Mutating an antibody against a Streptomyces DUF7683 protein

The target was a DUF7683 domain-containing protein from Streptomyces, possibly just one domain of it: MRIVVARYEKDADSPDSVTDLSTVDVNAVSAMLGVPAAELTDVYPLEKPHRSELQRLTGVGLDLDHYEYFLEVLAD

The starting antibody Fv, with each chain numbered sequentially (H: marks heavy-chain residues, L: light-chain residues, and target residues have no prefix): VH: QVQLVQSGAEVKKPGSSVKVSCKASGGSFRLYAISWVRQAPGQGLEWMGGIIPFFGIINYAQKFQGRVTITADESTSTAYMELSSLRSEDTAVYYCARALRRLSSQFGIWGQGTMVTVSS VL: DIQMTQSPSTLSASVGDRVTITCRASRDINMFLAWYQQKPGKAPKLLIYLADDLESGVPSRFSGSGSGTEFTLTISSLQPDDFATYYCQQNGIGTPPTFGGGTKVEIK

Structure prediction before any mutation:
């Protein structure tokens, strides 16, 4: 299981930053998103309710005035 | 800025189908949800379904499952909603709306609405 | 499905009044709630997203609050342009969006 945070400029078709979170505790990600760990298989938007916990877990800050962020769960 | 322009008003007979178009301009089309929301005269807003063109993700409200078909054409930046087996209670204004943020349904941009009248 | 219960259904107020509209979700939607304004013959207009974020170009007399299941839209000093119908709408992850029944704000 590989987890990344992808950052997009508004209206952009591709991310301008991708942060690998492969060392993060999956159970903590599950709790932050409110998605059971066994169901973490998709792409999840990161919004202001997630800001505090995401910063704590990963050090990634959310600049939601300028960017959109997604937590992406990848095979492998 | 993103704008949504819908096809014109329609008058339909019961049992027929209607297909409404929604053309987007001025921004990314394929990564944002386009939803269809209807409003019967004097009534509230009712979400019918939506599509995220890039992901091919289509969701329908349970009430309309089996009668509504939502599609998109990325080459023309146009979404379509087709409602079949029309009844008089389907008389409504049909709006398309684009999500403000990806993978969400906060409708920041709305089309002008398309009046569909179903009369015998 | 998440039901959105909006109250009151109709509200009479005067220019300058503080107006409060409430919206209750049938289960926890975190902060995934939007508020819309609609005038007769027009498309809805987004006012507030994520419970308390003001959309660009919306006057600062509009504010939103709440999380979980209970939410409030407040107009601090009602203006003539604010007589309209207001809708809440949930957009929780993994649920179909649903709207409240609307609140019509009328001149007293």
């Amino acid at each position: 299981m590989r987890i990344v945070v992808a950052r997009y400029e508004k209206d952009a078709d591709s991310p301008d930053s991708v942060t690998d979170l492969s060392t993060v505790d999956v159970n903590a990600v599950s709790a932050m998103l409110g998605v059971p760990a066994a169901e973490l298989t998709d792409v999840y938007p990161l919004e202001k309710p997630h800001r505090s916990e995401l910063q704590r877990l990963t050090g990634v800050g959310l600049d939601l005035d300028h960017y959109e962020y997604f937590l992406e769960v990848l095979a492998d | 800025q993103v704008q949504l322009v819908q096809s014109g008003a329609e008058v339909k007979k019961p049992g027929s189908s209607v297909k409404v178009s929604c053309k987007a301009s001025g921004g990314s089309f394929r990564l944002y949800a386009i939803s269809w929301v209807r409003q019967a005269p004097g009534q509230g807003l009712e979400w019918m379904g939506g599509i995220i063109p890039f992901f091919g993700i289509i969701n329908y409200a349970q009430k309309f499952q089996g009668r509504v078909t939502i599609t998109a054409d990325e080459s023309t930046s146009t979404a379509y909603m087709e409602l079949s087996s029309l009844r008089s209670e389907d008389t409504a204004v049909y709006y398309c709306a684009r999500a403000l943020r990806r993978l969400s349904s906060q409708f920041g941009i709305w089309g002008q609405g398309t009046m569909v009248t179903v009369s015998s | 499905d998440i039901q959105m219960t909006q109250s009151p259904s109709t509200l009479s107020a005067s220019v300058g009044d503080r107006v409060t509209i409430t919206c209750r979700a049938s289960r926890d939607i975190n902060m995934f709630l939007a508020w819309y304004q609609q005038k007769p013959g027009k498309a809805p207009k987004l006012l507030i997203y994520l419970a308390d974020d003001l959309e660009s170009g919306v006057p600062s007399r509009f504010s939103g609050s709440g999380s979980g299941t209970e939410f409030t839209l407040t107009i601090s000093s009602l203006q003539p342009d604010d007589f309209a119908t207001y809708y809440c709408q949930q957009n929780g992850i993994g649920t179909p969006p649903t709207f409240g029944g609307g609140t019509k704000v009328e001149i007293k």

All structures and binding changes here were predicted by a computer model, and none were measured.

1. H:p.Ser28Thr was expected to improve binding. In CDR-H1, serine had rested against Asp11 in a target loop, whereas threonine hydrogen-bonded to it, perhaps because its branched side chain held the hydroxyl in place. A close approach between the positive charges of H:Arg101 and Lys10 also disappeared. This variant became the parent, the design on which further mutations were made.

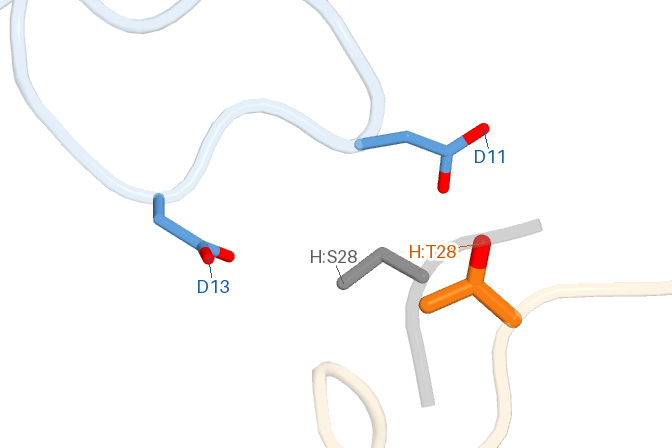
H:p.Ser28Thr near Asp11 and Asp13, with the old side chain in gray, the new one in orange and target residues in blue. Each close-up shows one of several predicted models, with close polar atoms joined by dashes; the text goes by what most predictions agree on, which may be fewer bonds.

2. Under H:p.Phe54Trp, the predicted interface became neither stronger nor weaker. The CDR-H2 phenylalanine had lain against Asp13, and the larger tryptophan only grazed it. An aromatic ring is no natural partner for a carboxylate, so there may have been little to lose. The parent stayed.

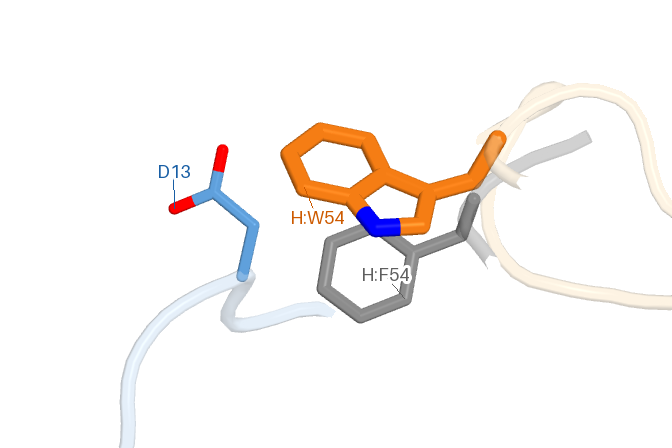
H:p.Phe54Trp beside Asp13.

3. The binder carrying L:p.Asp53Ser was computed to bind less well than the parent and was dropped. A salt bridge from CDR-L2 to Lys48 became a neutral hydrogen bond. Although H:Tyr32 gained packing against Glu68, L:Met31 and L:Leu50 lost contacts with Lys48, and L:Phe32 lost Pro49. The negative charge seemed to help hold the light chain against this target helix.

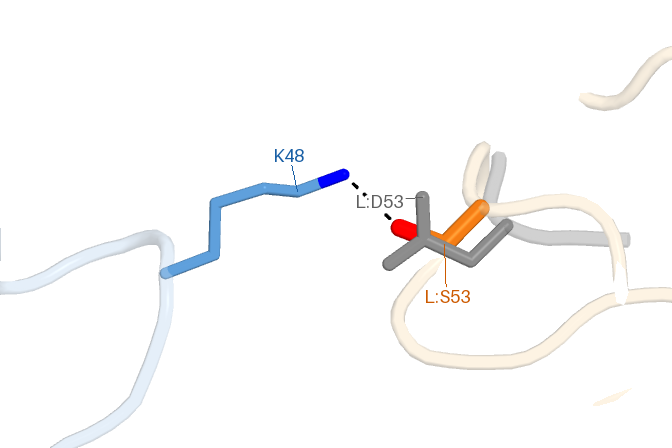
L:p.Asp53Ser beside Lys48.

4. In simulations, the H:p.Phe54Leu variant was predicted to bind about as favorably as the parent, which was retained. Leucine made no lasting target contact, and H:Arg101 moved close to Lys10 again. With larger and smaller replacements both tolerated, the contact between this position and Asp13 looked dispensable.

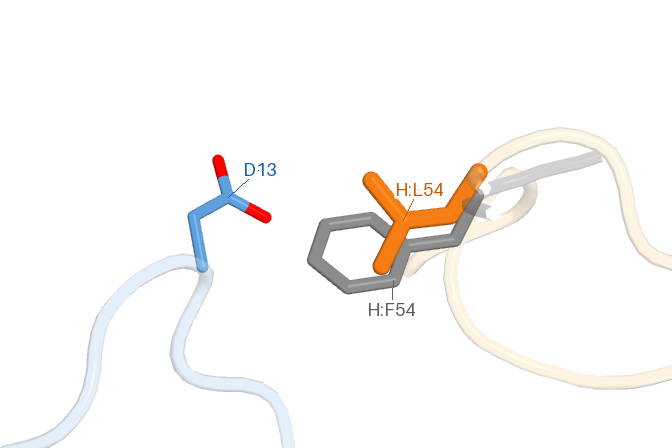
H:p.Phe54Leu near Asp13.

5. With L:p.Leu50Lys in place, predicted binding fell sharply, and the mutation was discarded. The CDR-L2 leucine had nestled against Glu47 and Lys48, its backbone hydrogen-bonding to the latter. The variant could not be docked reliably, leaving its contacts unknown. Losing a compact nonpolar side chain while adding positive charge beside Lys48 was a plausible cause.

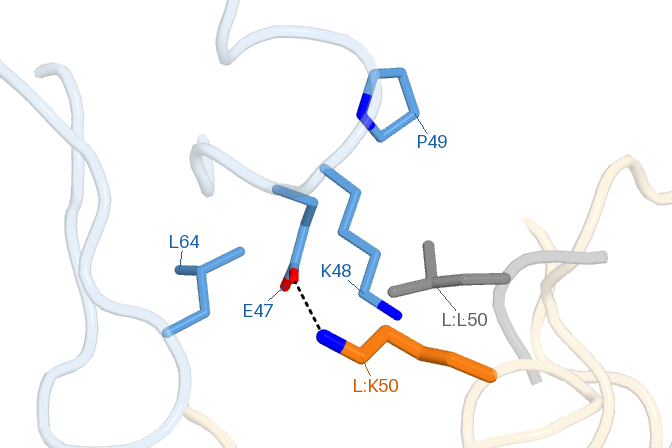
L:p.Leu50Lys with Glu47, Lys48, Pro49 and Leu64.

6. L:p.Ile93Phe was expected to leave binding much as it was. Isoleucine in CDR-L3 had touched Tyr44 on a target strand, and phenylalanine reached Pro45 as well. Aromatic rings often pack well on proline, but the extra contact brought no clear benefit, so isoleucine remained.

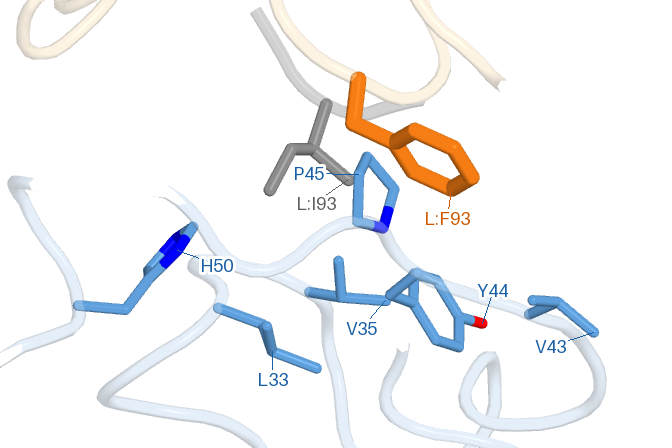
L:p.Ile93Phe with Leu33, Val35, Val43, Tyr44, Pro45 and His50.

7. Under L:p.Leu50Gln, the modelled interface became weaker, and the parent stood. Glutamine still lay against Glu47 and Lys48 and added a hydrogen bond to Glu47, but the backbone bond to Lys48 was gone. Together with the lysine result, this suggested that the position preferred a nonpolar side chain against the carbon stems of those charged residues.

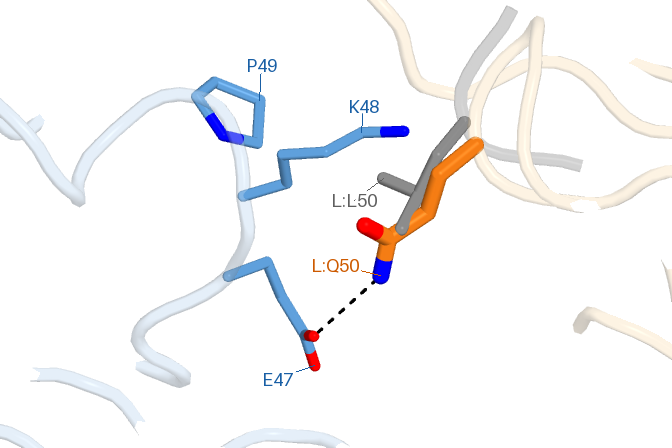
L:p.Leu50Gln with Glu47, Lys48 and Pro49.

8. The binder carrying L:p.Asn30Ser was computed to bind more favorably than the parent and replaced it. Asparagine in CDR-L1 had pressed against Pro49, while the smaller serine hardly reached it. The contacts did not explain the gain, though moving a polar amide off the proline ring might have helped.

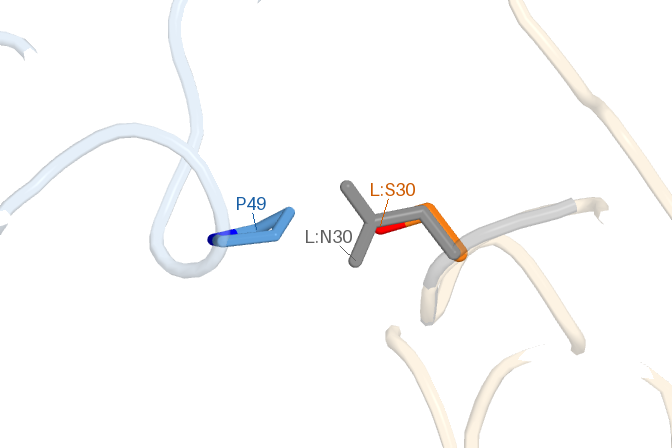
L:p.Asn30Ser beside Pro49.

9. In simulations, the H:p.Arg30Leu variant was predicted to bind about as well as the parent and was not kept. CDR-H1 gave up its salt bridge to Asp13, and leucine found no stable partner, while H:Phe55 gained packing against Phe70. Either the bridge was worth little or the new contact compensated for it.

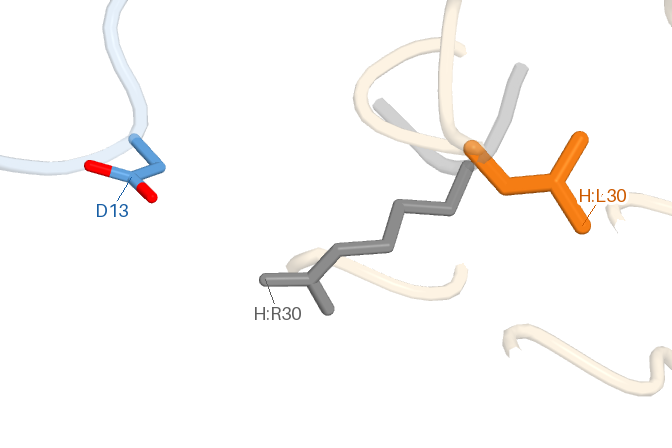
H:p.Arg30Leu near Asp13.

10. With H:p.Arg30Lys in place, predicted binding stayed level. Lysine kept both the positive charge and the salt bridge to Asp13. Since keeping and removing the bridge gave similar outcomes, this position appeared permissive. Arginine remained in the parent.

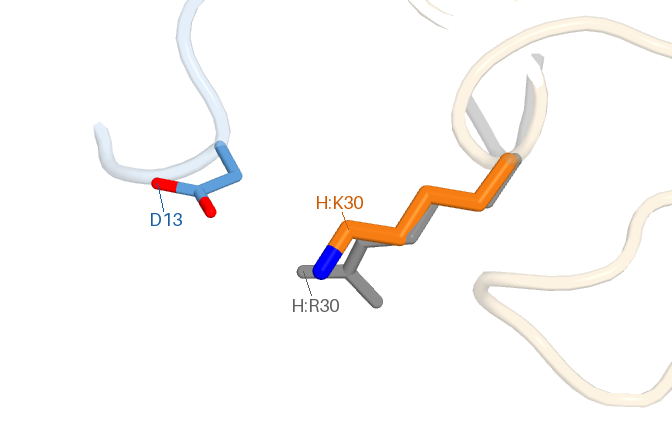
H:p.Arg30Lys near Asp13.

11. H:p.Ser104Val was expected to strengthen binding, and it was carried forward. Serine in CDR-H3 had made no consistent target contact, but valine packed against Pro45 and Glu47. H:Arg101 also gained a hydrogen bond to the backbone of Leu64. The small, branched hydrophobe probably filled unused space and may have steadied the loop.

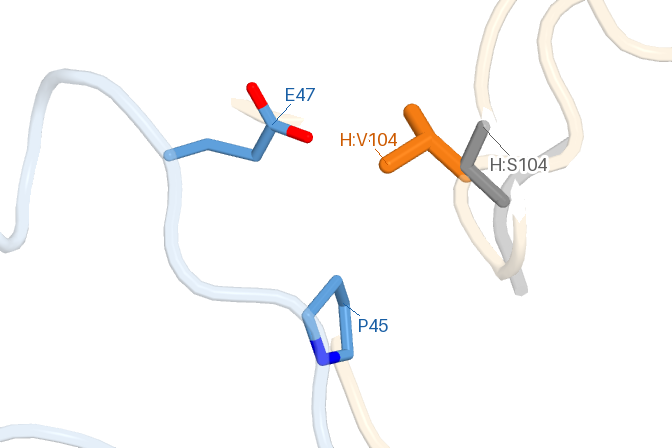
H:p.Ser104Val with Pro45 and Glu47.

12. Under L:p.Asp53Val, the predicted interface became much weaker, so aspartate stayed. Valine could offer Lys48 neither the original salt bridge nor the hydrogen bond that serine had made, and no trustworthy binding arrangement emerged. The series suggested that Lys48 was best served here by an acid, less well by a hydroxyl and poorly by a hydrophobe.

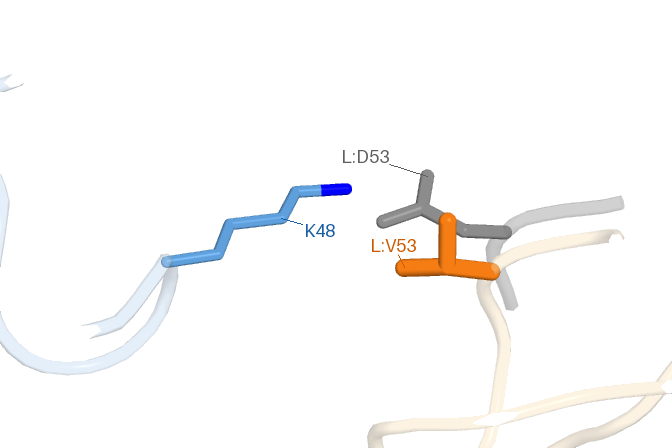
L:p.Asp53Val beside Lys48.

13. The binder carrying H:p.Leu103Ser was computed to bind far less favorably than the parent and was set aside. The CDR-H3 leucine had covered a largely nonpolar patch of Val43, Tyr44, Pro45 and Phe70. Serine kept Pro45 and Phe70 and hydrogen-bonded to Glu47, but lost Val43 and Tyr44. Packing also vanished between H:Leu31 and Asp11, H:Phe54 and Asp13, and H:Arg101 and Glu47. A new hydrogen bond was apparently no substitute for a hydrophobic anchor.

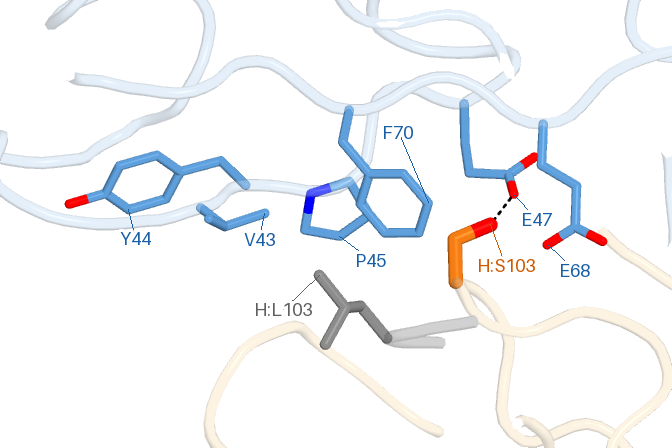
H:p.Leu103Ser with Val43, Tyr44, Pro45, Glu47, Glu68 and Phe70.

14. In simulations, the H:p.Leu31Asp variant was predicted to bind less favorably than the parent, which was kept. Leucine in CDR-H1 had lain along Asp11, Ala12 and Asp13. Aspartate lost that packing and put a negative charge near Asp13, while H:Tyr32 lost its hydrogen bond to the Asp11 backbone and H:Phe54 left Asp13. Repulsion from this acidic loop probably compounded the lost packing.

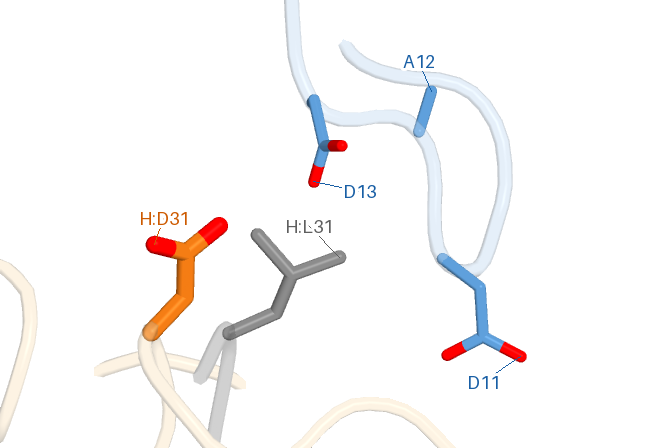
H:p.Leu31Asp with Asp11, Ala12 and Asp13.

15. With H:p.Arg102Gln in place, predicted binding fell steeply, and the parent was retained. This CDR-H3 arginine had packed against Tyr8, Glu68 and Phe70 and hydrogen-bonded to the backbones of Glu9 and Ala12. It had also held Glu68 through a salt bridge and a hydrogen bond from its own backbone. The variant's position on the target was uncertain, but the shorter, neutral glutamine presumably could not sustain that network.

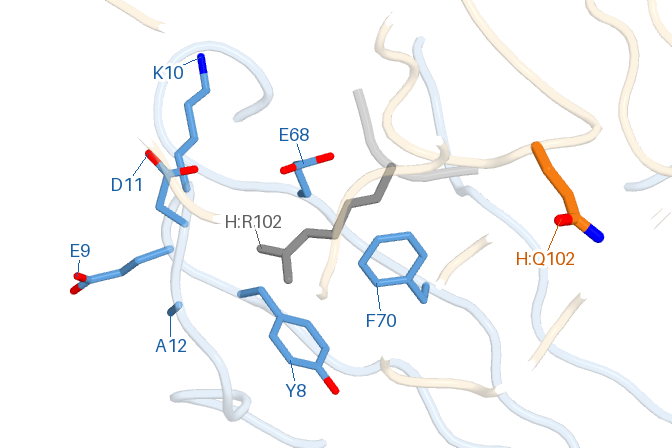
H:p.Arg102Gln, laid onto the parent's pose, with Tyr8, Glu9, Lys10, Asp11, Ala12, Glu68 and Phe70.

16. H:p.Ile34Met was expected to make little difference to binding. Neither side chain at this CDR-H1 position made sustained contact with the target, so swapping one hydrophobe for another likely left the binding surface alone. Isoleucine was kept.

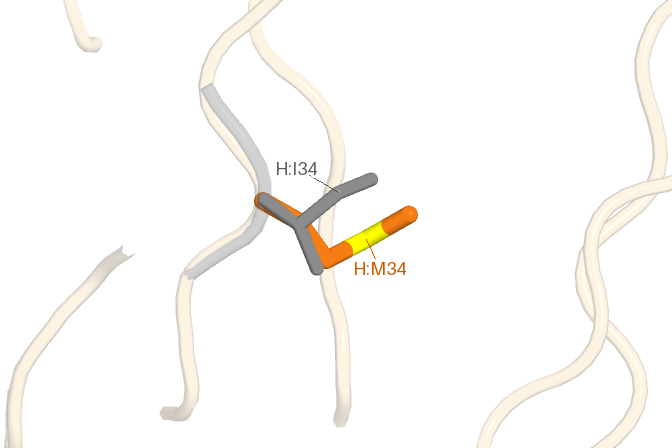
H:p.Ile34Met, with no target residue close enough to draw.

17. Under L:p.Phe32Gln, the modelled interface became far weaker, and the mutation was not adopted. The CDR-L1 ring had sat against Glu47, Pro49 and His50. No dependable placement was found for the variant, but a flexible, polar glutamine probably could not replace that broad, flat surface.

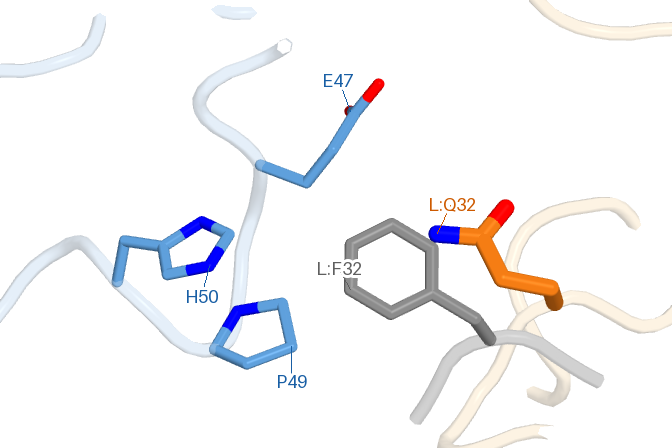
L:p.Phe32Gln with Glu47, Pro49 and His50.

The best design overall came from trial 11 and carried H:p.Ser28Thr/H:p.Ser104Val/L:p.Asn30Ser. It was predicted to bind far better than the starting antibody, with moderate confidence in the modelled interface.

Its sequence was: VH: QVQLVQSGAEVKKPGSSVKVSCKASGGTFRLYAISWVRQAPGQGLEWMGGIIPFFGIINYAQKFQGRVTITADESTSTAYMELSSLRSEDTAVYYCARALRRLVSQFGIWGQGTMVTVSS VL: DIQMTQSPSTLSASVGDRVTITCRASRDISMFLAWYQQKPGKAPKLLIYLADDLESGVPSRFSGSGSGTEFTLTISSLQPDDFATYYCQQNGIGTPPTFGGGTKVEIK

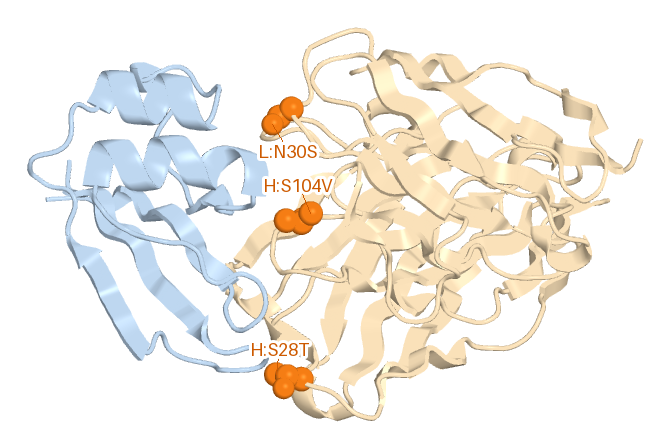
The whole final complex, with the target in pale blue, the binder in pale orange and the side chains that differ from the start as orange spheres.

For this target, the predictions favored a CDR-H3 with a long, positive arginine at H:102 reaching Glu68 and the backbones of Glu9 and Ala12, a substantial hydrophobe at H:103 covering Val43 to Pro45 and Phe70, and a small one at H:104 against Pro45 and Glu47. In the light chain they favored an aromatic ring at L:32 by Pro49 and His50, leucine at L:50 against Glu47, and an acid at L:53 paired with Lys48. Beside the acidic Asp11 to Asp13 loop, leucine suited H:31.

Threonine at H:28 and serine at L:30 were also preferred, though neither featured among the final model's main contacts. H:30, H:34, H:54 and L:93 tolerated the replacements tried without a clear gain. The predictions argued against an acid at H:31, a lysine at L:50, losing the charge at H:102 or L:53, and trading the nonpolar side chains at H:103, L:32 or L:50 for polar ones, even when a new hydrogen bond formed.